Interviewer: What is the target?

Designer: It is a RidA family protein from Actinomycetes. The site is a helical stretch and its neighbouring loops, and the binder is an antibody Fv.

Interviewer: The target sequence is: MRGYVAAMAKPYSDALVAPGPLLFLSGQFPVSSDGEVPGDVAGQTRQVFTNMERLLAGHGADLGDLVKITYYLRHITDLDEFRSALSDCLPRGHRPAGTLVEVSGLVDPRYLVQVEGIASLGER

The starting heavy chain (HC) and light chain (LC) are: VH: QVQLVQSGAEVKKPGASVKVSCKASGYLTIRSLIHWVRQAPGQGLEWMGYINMVLGFTKYNEKFKGKATMTSDTSASTAYMELSSLRSDDTAVYYCARGSEEDASIFYYWGQGTTVTVSS VL: DIVMTQSPSTLSASVGDRVTITCKASQSIEIWVAWYQQKPGKAPKLLISDASTLESGVPSRFSGSGSGTEFTLTISSLQPDDFATYFCQQYLRAPLTFGQGTKLEIK

The predicted pose of the binder on its target:
């Protein structure tokens, strides 16, 4: 039986072929419409994805249309907390191509996470 | 000035289909969406989905998948919504609506509505 | 889906009254709420976006407030032209959803 790695779905795809047109999202910060920044990485992750959802909706898209996501973490030690929050934010079974890196800083010292993405607006 | 002009009222029998049109004024871009919104008699508003007028992709509210089919004719600046297998509870006013170039999810512009009546 | 619940369903008031209509979201939608007015036989008309931004040409007696899960539309001094049905709409994400409406009737 060959279910060990392939049956344990990864949170990302190694490669995707996606139809155009493509929507490129600038990096989203963990700041709410009221200017507030949650105090922990879990809250900031939820806030970033709320911001991404709103931006996508303004272009007739949703999180399920994301085909590539890049995650920027301020502290790699937040990885487990970040991944736990992320699992609640993405549609179940959705596996965009992904990159996660630790960075030495984000534009505001309060930010623990920033996320950018690419969505495919082709056939749904 | 943006205007949306819809086709006229329709009376249909159960089991039939109907196709409602919505002609948009102005030129279209790859960001031009037309939404469809239903209002049953005496009821509230329900978002049915949208079509991108240039690229043709659609998003449906799950409630209306299989009932509604949205298409467009880009050269005529016209969106269409076809309702299949009509039932009496499909009786409603059907609106097309449009957002702005910057935000397609709130409706600055509305068609006048098309009344579809399904009766035996 | 994000459920928008309006209250009251029907509101009777007199010209000159201050009226308030409430809309509650089933989860936080921050400020991403619009308000519409609909008169009988007419399409809805956008009044307010972003919870509190008054659209061009809308009388200043209309105002909106709220964030998170609770939002209000207020008419400070009701005029005869204001008797209509009012809807809130969330636009944080699809499916876009409306409140069930509040019918504002003359007393």
């Amino acid at each position: 039986m060959r279910g060990y790695v392939a049956a344990m779905a990864k949170p990302y795809s190694d490669a995707l072929v996606a139809p155009g047109p493509l929507l490129f999202l600038s990096g989203q910060f963990p700041v709410s419409s009221d200017g507030e920044v949650p105090g922990d990485v879990a809250g900031q992750t939820r806030q970033v994805f709320t911001n991404m959802e709103r931006l996508l909706a303004g272009h007739g898209a949703d999180l399920g249309d994301l085909v590539k996501i890049t995650y920027y973490l301020r502290h790699i030690t937040d990885l487990d907390e970040f991944r736990s929050a992320l699992s609640d934010c993405l549609p179940r079974g959705h596996r965009p191509a992904g990159t996660l890196v630790e960075v030495s800083g984000l534009v505001d010292p309060r930010y623990l996470v920033q996320v950018e993405g690419i969505a495919s607006l082709g056939e749904r | 000035q943006v205007q949306l002009v819809q086709s006229g009222a329709e009376v249909k029998k159960p089991g039939a289909s109907v196709k409602v049109s919505c002609k948009a004024s102005g030129y279209l871009t790859i960001r031009s969406l037309i939404h469809w919104v239903r209002q049953a008699p005496g009821q509230g508003l329900e978002w049915m989905g949208y079509i991108n007028m240039v690229l043709g992709f659609t998003k449906y509210n799950e409630k209306f998948k299989g009932k509604a089919t949205m298409t467009s004719d880009t050269s005529a600046s016209t969106a269409y919504m076809e309702l299949s297998s009509l039932r009496s509870d499909d009786t409603a006013v059907y609106y097309c609506a449009r957002g702005s170039e910057e935000d397609a999810s709130i409706f600055y512009y509305w068609g006048q509505g098309t009344t579809v009546t399904v009766s035996s | 889906d994000i459920v928008m619940t309006q209250s009251p369903s029907t509101l009777s008031a007199s010209v000159g009254d201050r009226v308030t209509i409430t809309c509650k979201a089933s989860q936080s939608i921050e400020i991403w709420v619009a308000w519409y007015q609909q008169k009988p036989g007419k399409a809805p008309k956008l009044l307010i976006s972003d919870a509190s931004t008054l659209e061009s040409g809308v009388p200043s007696r209309f105002s909106g407030s709220g964030s998170g899960t609770e939002f209000t539309l207020t008419i400070s001094s009701l005029q005869p032209d204001d008797f209509a049905t009012y809807f809130c709409q969330q636009y944080l994400r699809a499916p876009l959803t409306f409140g069930q409406g509040t019918k504002l009737e003359i007393k």

How should we read the mutants?

Designer: Both the structures and the effects on binding come from computation, with nothing measured. Numbering runs sequentially along each chain, without an antibody scheme. Each mutant is compared with the parent sequence, the best design up to that point.

Interviewer: What happens with LC I31→Q in CDR-L1 and LC R93→A in CDR-L3?

Designer: That mutant ranks far worse. In the parent sequence, LC I31 rests against target S33, and LC R93 forms a salt bridge with target E53. Alanine cannot keep that charge pair, which may contribute, but the mutant has no reliable modelled pose in which to check.

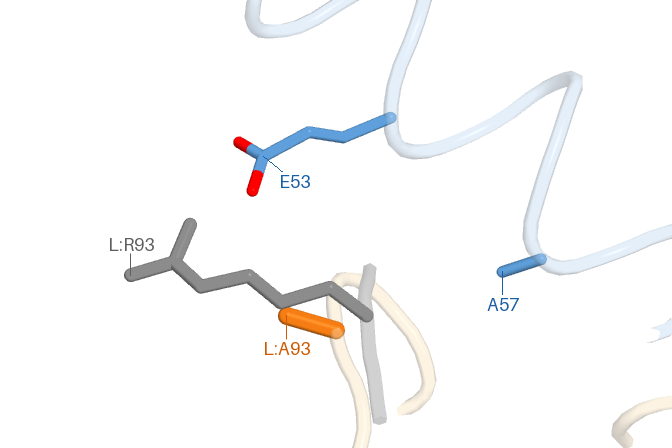
LC R93→A overlaid on the parent pose near target E53 and A57, with the old side chain gray, the new one orange and target residues blue. Each close-up shows one of several predicted models, with close polar atoms joined by dashes; some don't hold up in repeat predictions, and the text doesn't count them.

Interviewer: And HC D103→W in CDR-H3 with LC W32→E in CDR-L1?

Designer: It is expected to be a much weaker binder. Both original residues meet target R54, HC D103 through a salt bridge and LC W32 through packing. The model cannot place the mutant confidently, plausibly because that arginine loses its acidic partner and its aromatic neighbour together.

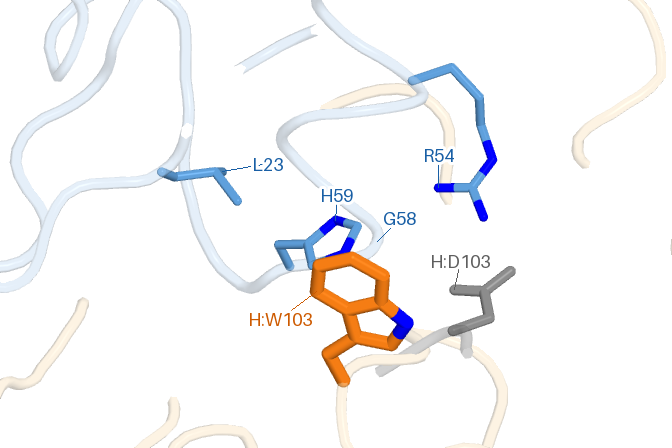
HC D103→W overlaid on the parent pose near target R54, G58 and H59.

Interviewer: What about HC L33→Y in CDR-H1 with HC D103→Q?

Designer: The pair is predicted to impair binding severely, leaving no dependable pose. Glutamine can form hydrogen bonds but lacks the charge that HC D103 offers target R54. HC L33 only grazes target H59 and G60, though a tyrosine might crowd them. Either edit could be responsible.

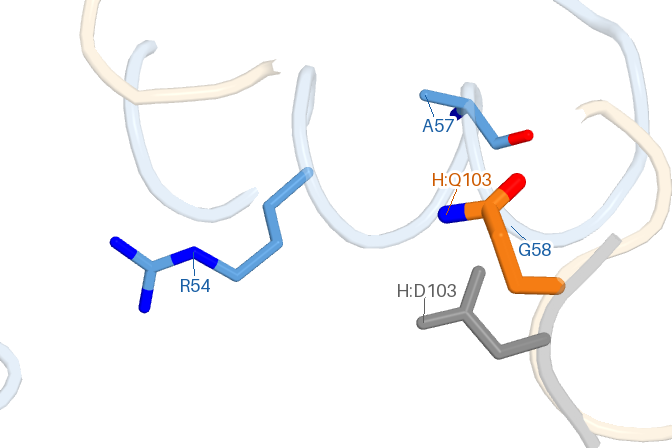
HC D103→Q with target R54, A57 and G58.

Interviewer: How do LC W32→Q and LC L92→D fare?

Designer: By the model, this mutant is far less likely to bind. LC W32 lies against target R54, and LC L92, in CDR-L3, against target T50 and R54. The new contacts are uncertain, but polar replacements probably remove the hydrophobic surface covering this part of the helix.

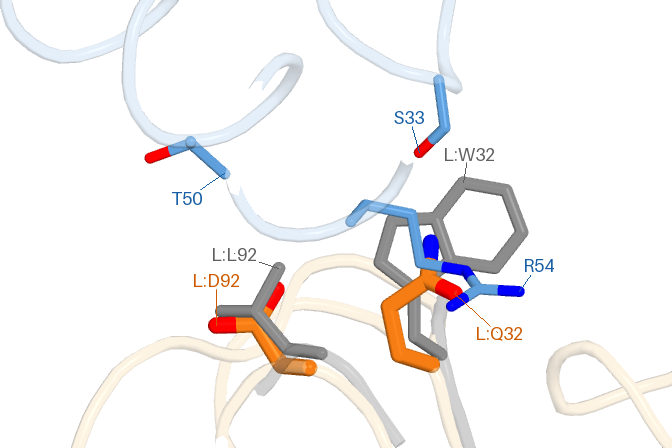
LC L92→D and W32→Q overlaid on the parent pose near target S33, T50 and R54.

Interviewer: Take LC Y91→D with LC R93→K, both in CDR-L3.

Designer: Together they rank far worse, with no trustworthy pose. LC Y91 packs against target R54 and hydrogen-bonds to it through the backbone. Aspartate removes the ring, while lysine at LC 93 keeps a positive charge for target E53 but changes its reach and geometry.

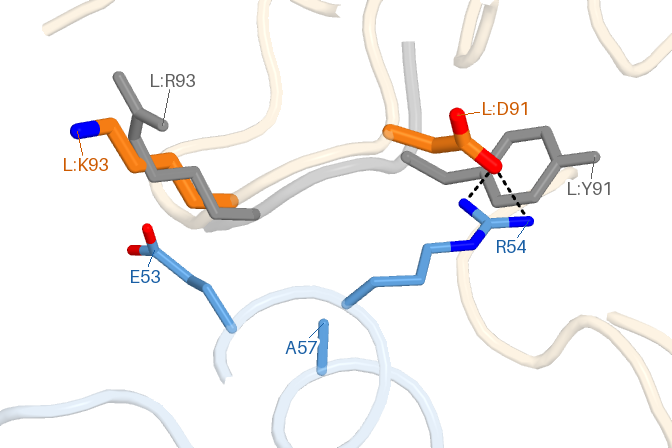
LC Y91→D and R93→K with target E53, R54 and A57.

Interviewer: And LC Y91→D alone?

Designer: It too is expected to be a much weaker binder, so this edit suffices, and the lysine's effect remains unknown. An acid beside target R54 might look attractive, yet no convincing pose emerges. Aspartate could in principle keep a backbone hydrogen bond, so I suspect the lost ring or a badly placed charge.

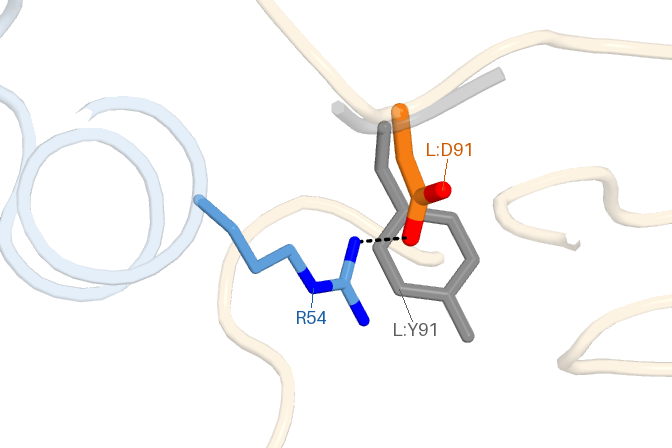
LC Y91→D with target R54.

Interviewer: What do HC L33→I and, in CDR-H3, HC S105→A do?

Designer: They are predicted to improve binding, and both enter the parent sequence. Isoleucine at HC 33 packs against target G60, which leucine only brushed. HC 105 gives up a hydrogen bond to target R54 for a faint contact with target A57. The branched isoleucine may fit better, and that hydrogen bond appears dispensable, but the edits cannot be credited separately.

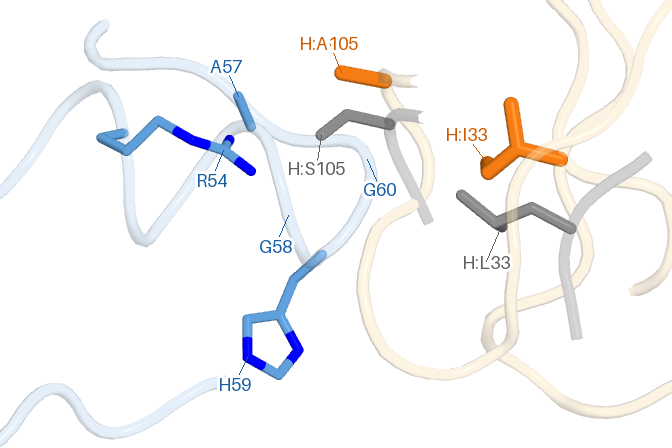
HC S105→A and L33→I with target R54, A57, H59 and G60.

Interviewer: What about LC E30→N in CDR-L1 with LC L92→K?

Designer: This mutant ranks far worse and cannot be positioned reliably. LC E30 touches target S32 and hydrogen-bonds to target Q47 and S33, including the latter's backbone. The shorter, neutral asparagine may fail to span that network, while lysine puts a charge where LC L92 meets target T50.

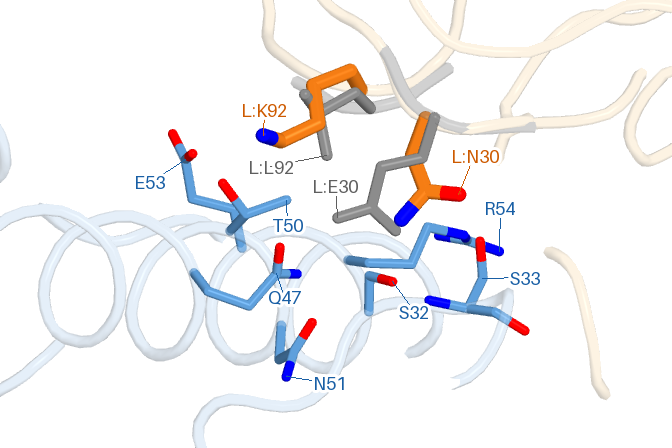
LC E30→N and L92→K overlaid on the parent pose near target S32, S33, Q47 and T50.

Interviewer: And HC L55→I in CDR-H2 with HC D103→T?

Designer: Binding becomes far less likely, by the model. HC L55 sits against target P21, and isoleucine keeps its hydrophobicity but alters its shape. Threonine cannot replace the salt bridge from HC D103 to target R54. That is the larger chemical change, though without a credible pose the cause stays open.

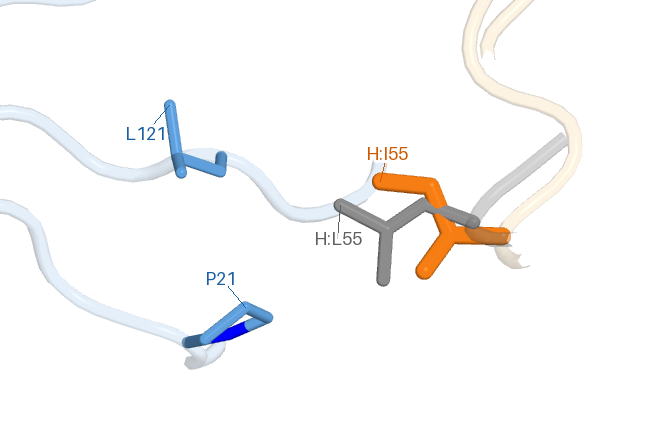
HC L55→I overlaid on the parent pose near target P21 and L121.

Interviewer: How does HC A104→L in CDR-H3 fare?

Designer: It is predicted to impair binding greatly. HC A104 makes a backbone-to-backbone hydrogen bond with target G58. Leucine has the same backbone, yet the model finds no settled placement for this mutant. The contacts do not explain the result.

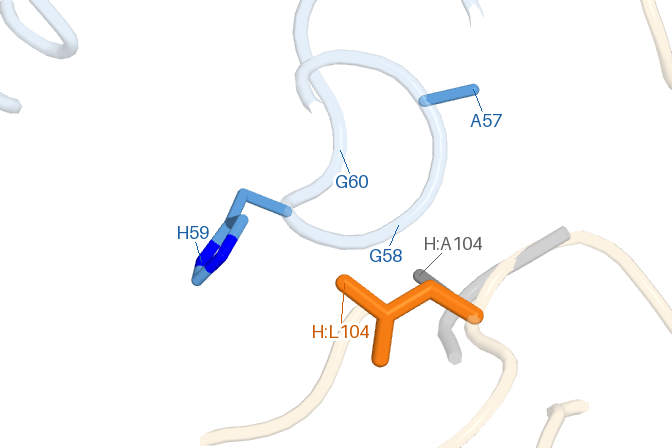
HC A104→L overlaid on the parent pose near target A57, G58, H59 and G60.

Interviewer: Take HC A105→K with LC E30→Y.

Designer: That is expected to be a much weaker binder, and its pose is uncertain. HC A105 just reaches target A57, and lysine there might bring a positive charge near target R54. Tyrosine at LC 30 may also disrupt the glutamate's hydrogen bonds to target S33 and Q47.

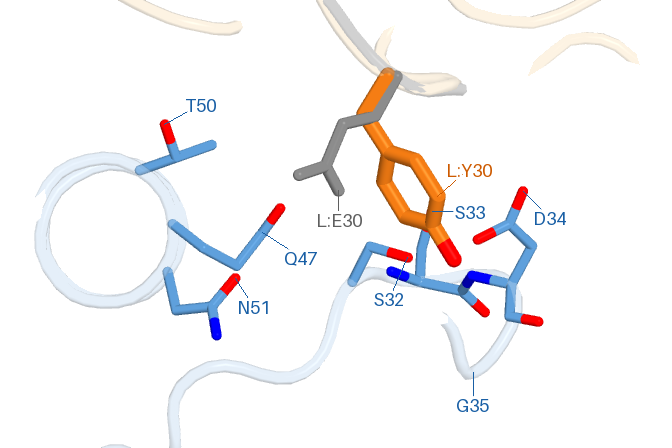
LC E30→Y overlaid on the parent pose near target S32, S33, D34 and Q47.

Interviewer: What happens with HC A104→W and LC L92→F?

Designer: They rank far worse. HC A104 bonds to the backbone of target G58, and LC L92 contacts target T50. Two larger aromatic side chains may be hard to fit against the helix, but there is no reliable pose to show a clash.

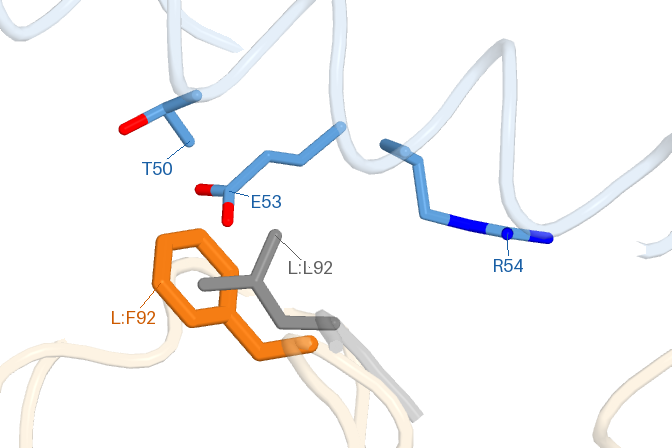
LC L92→F overlaid on the parent pose near target T50, E53 and R54.

Interviewer: And HC D103→L with LC R93→H?

Designer: The model makes this mutant far less likely to bind and leaves its placement unresolved. Two salt bridges are at stake, HC D103 with target R54 and LC R93 with target E53. Leucine is uncharged and histidine mostly so at neutral pH, so both are probably lost.

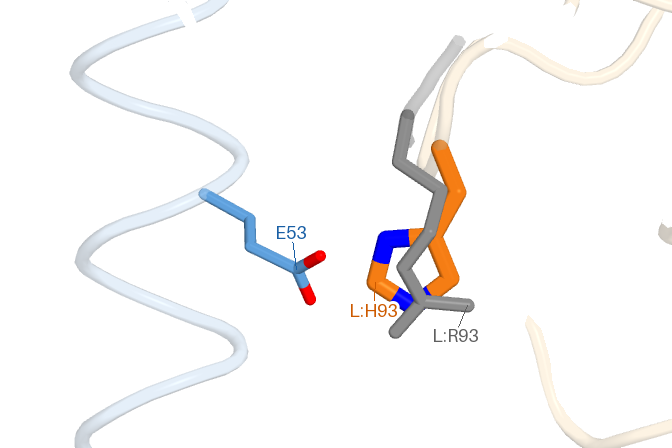
LC R93→H overlaid on the parent pose near target E53.

Interviewer: What if LC R93→H comes with HC L55→T?

Designer: A large impairment of binding is again predicted, with no firm pose. HC D103 remains, but histidine probably still weakens the pairing with target E53, and threonine offers target P21 less hydrophobic surface than leucine. Their shares cannot be separated.

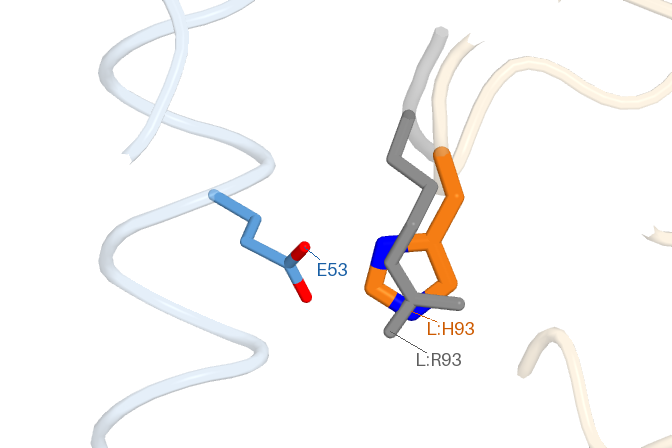
LC R93→H beside target E53, laid onto the parent pose.

Interviewer: What about HC F57→R in CDR-H2 and HC E101→D in CDR-H3?

Designer: This mutant is expected to be a stronger binder and becomes the parent sequence. HC F57 packed against target L121, G122 and R124. Arginine keeps the L121 contact and adds a salt bridge to target D65, combining a long stem for packing with a charged tip. That is a plausible source of the gain. HC 101 has no lasting target contact before or after, though it could act indirectly.

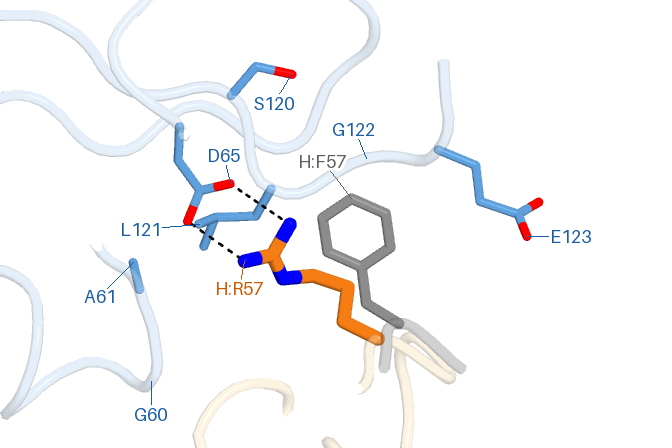
HC F57→R with target G60, D65, L121 and G122.

Interviewer: And LC A94→L in CDR-L3?

Designer: It ranks better and is carried forward. Alanine had no persistent contact, and leucine only skims target A61 and D62. Elsewhere, HC K59 gains a salt bridge with target D65 and LC L92 gains a backbone-to-backbone hydrogen bond with target R54, while HC I33 loses its packing against target G60. The benefit may come from a small resettling of the interface.

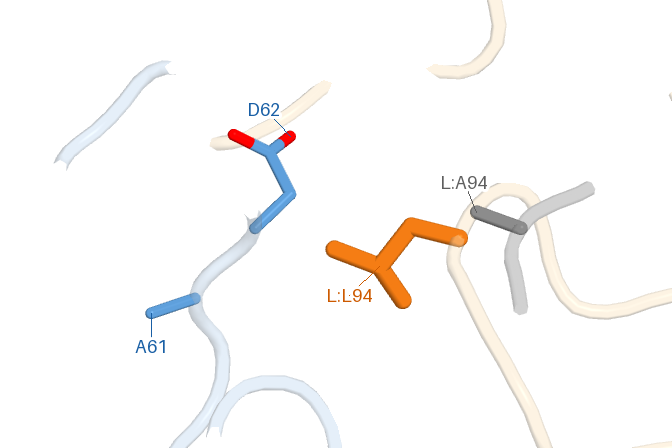
LC A94→L with target A61 and D62.

Interviewer: How does HC A104→L fare on this parent sequence?

Designer: Predicted binding is about unchanged, so alanine stays. Leucine keeps the backbone hydrogen bond to target G58 and adds packing against target G58 and H59, without ranking better. The same edit ranked far worse earlier, which suggests that tolerance here depends on the rest of the binder.

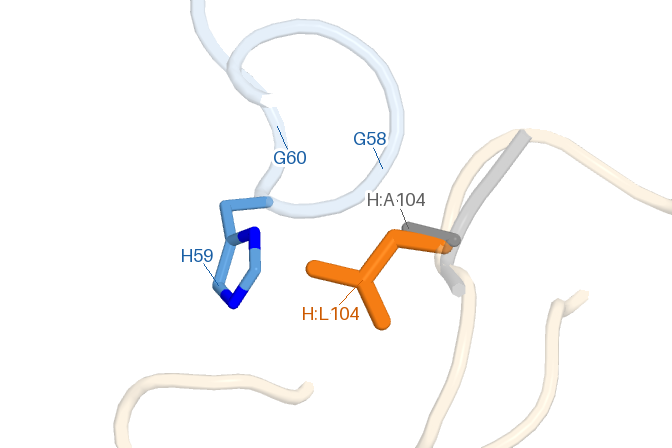
HC A104→L with target G58, H59 and G60.

Interviewer: Which design comes out best overall?

Designer: The one carrying HC L33→I, F57→R, E101→D and S105→A, plus LC A94→L. It ranks far better than the start, and its interface is modelled with confidence.

Its sequence is: VH: QVQLVQSGAEVKKPGASVKVSCKASGYLTIRSIIHWVRQAPGQGLEWMGYINMVLGRTKYNEKFKGKATMTSDTSASTAYMELSSLRSDDTAVYYCARGSDEDAAIFYYWGQGTTVTVSS VL: DIVMTQSPSTLSASVGDRVTITCKASQSIEIWVAWYQQKPGKAPKLLISDASTLESGVPSRFSGSGSGTEFTLTISSLQPDDFATYFCQQYLRLPLTFGQGTKLEIK

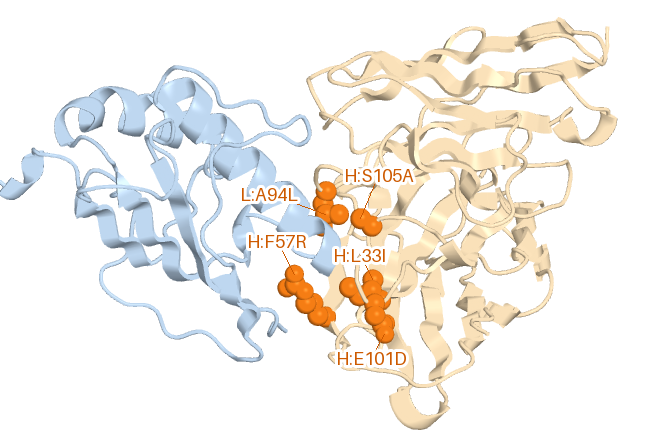
The final complex, with the target pale blue, the binder pale orange and side chains that differ from the start as orange spheres.

Interviewer: So what does this target want from a binder?

Designer: The predictions favor surrounding target R54 with an acid at HC 103, aromatic rings at LC 32 and 91, and leucine at LC 92. Nearby, they favor arginine at LC 93 for target E53 and glutamate at LC 30 for target S33 and Q47.

In CDR-H2, they favor HC R57 and K59 facing the acidic patch of target D62 and D65, with HC Y50 against target G60 and HC L55 against target P21. The best design also has nonpolar side chains at HC 33, HC 105 and LC 94. Alanine is enough at HC 104, whose backbone bonds to target G58.

They argue against removing the charge pairs with target R54 and E53, or replacing the packing around R54 with polar side chains. Most of those edits come in pairs, so the firmest single warning is against LC Y91→D, where an opposite charge is no substitute for the ring.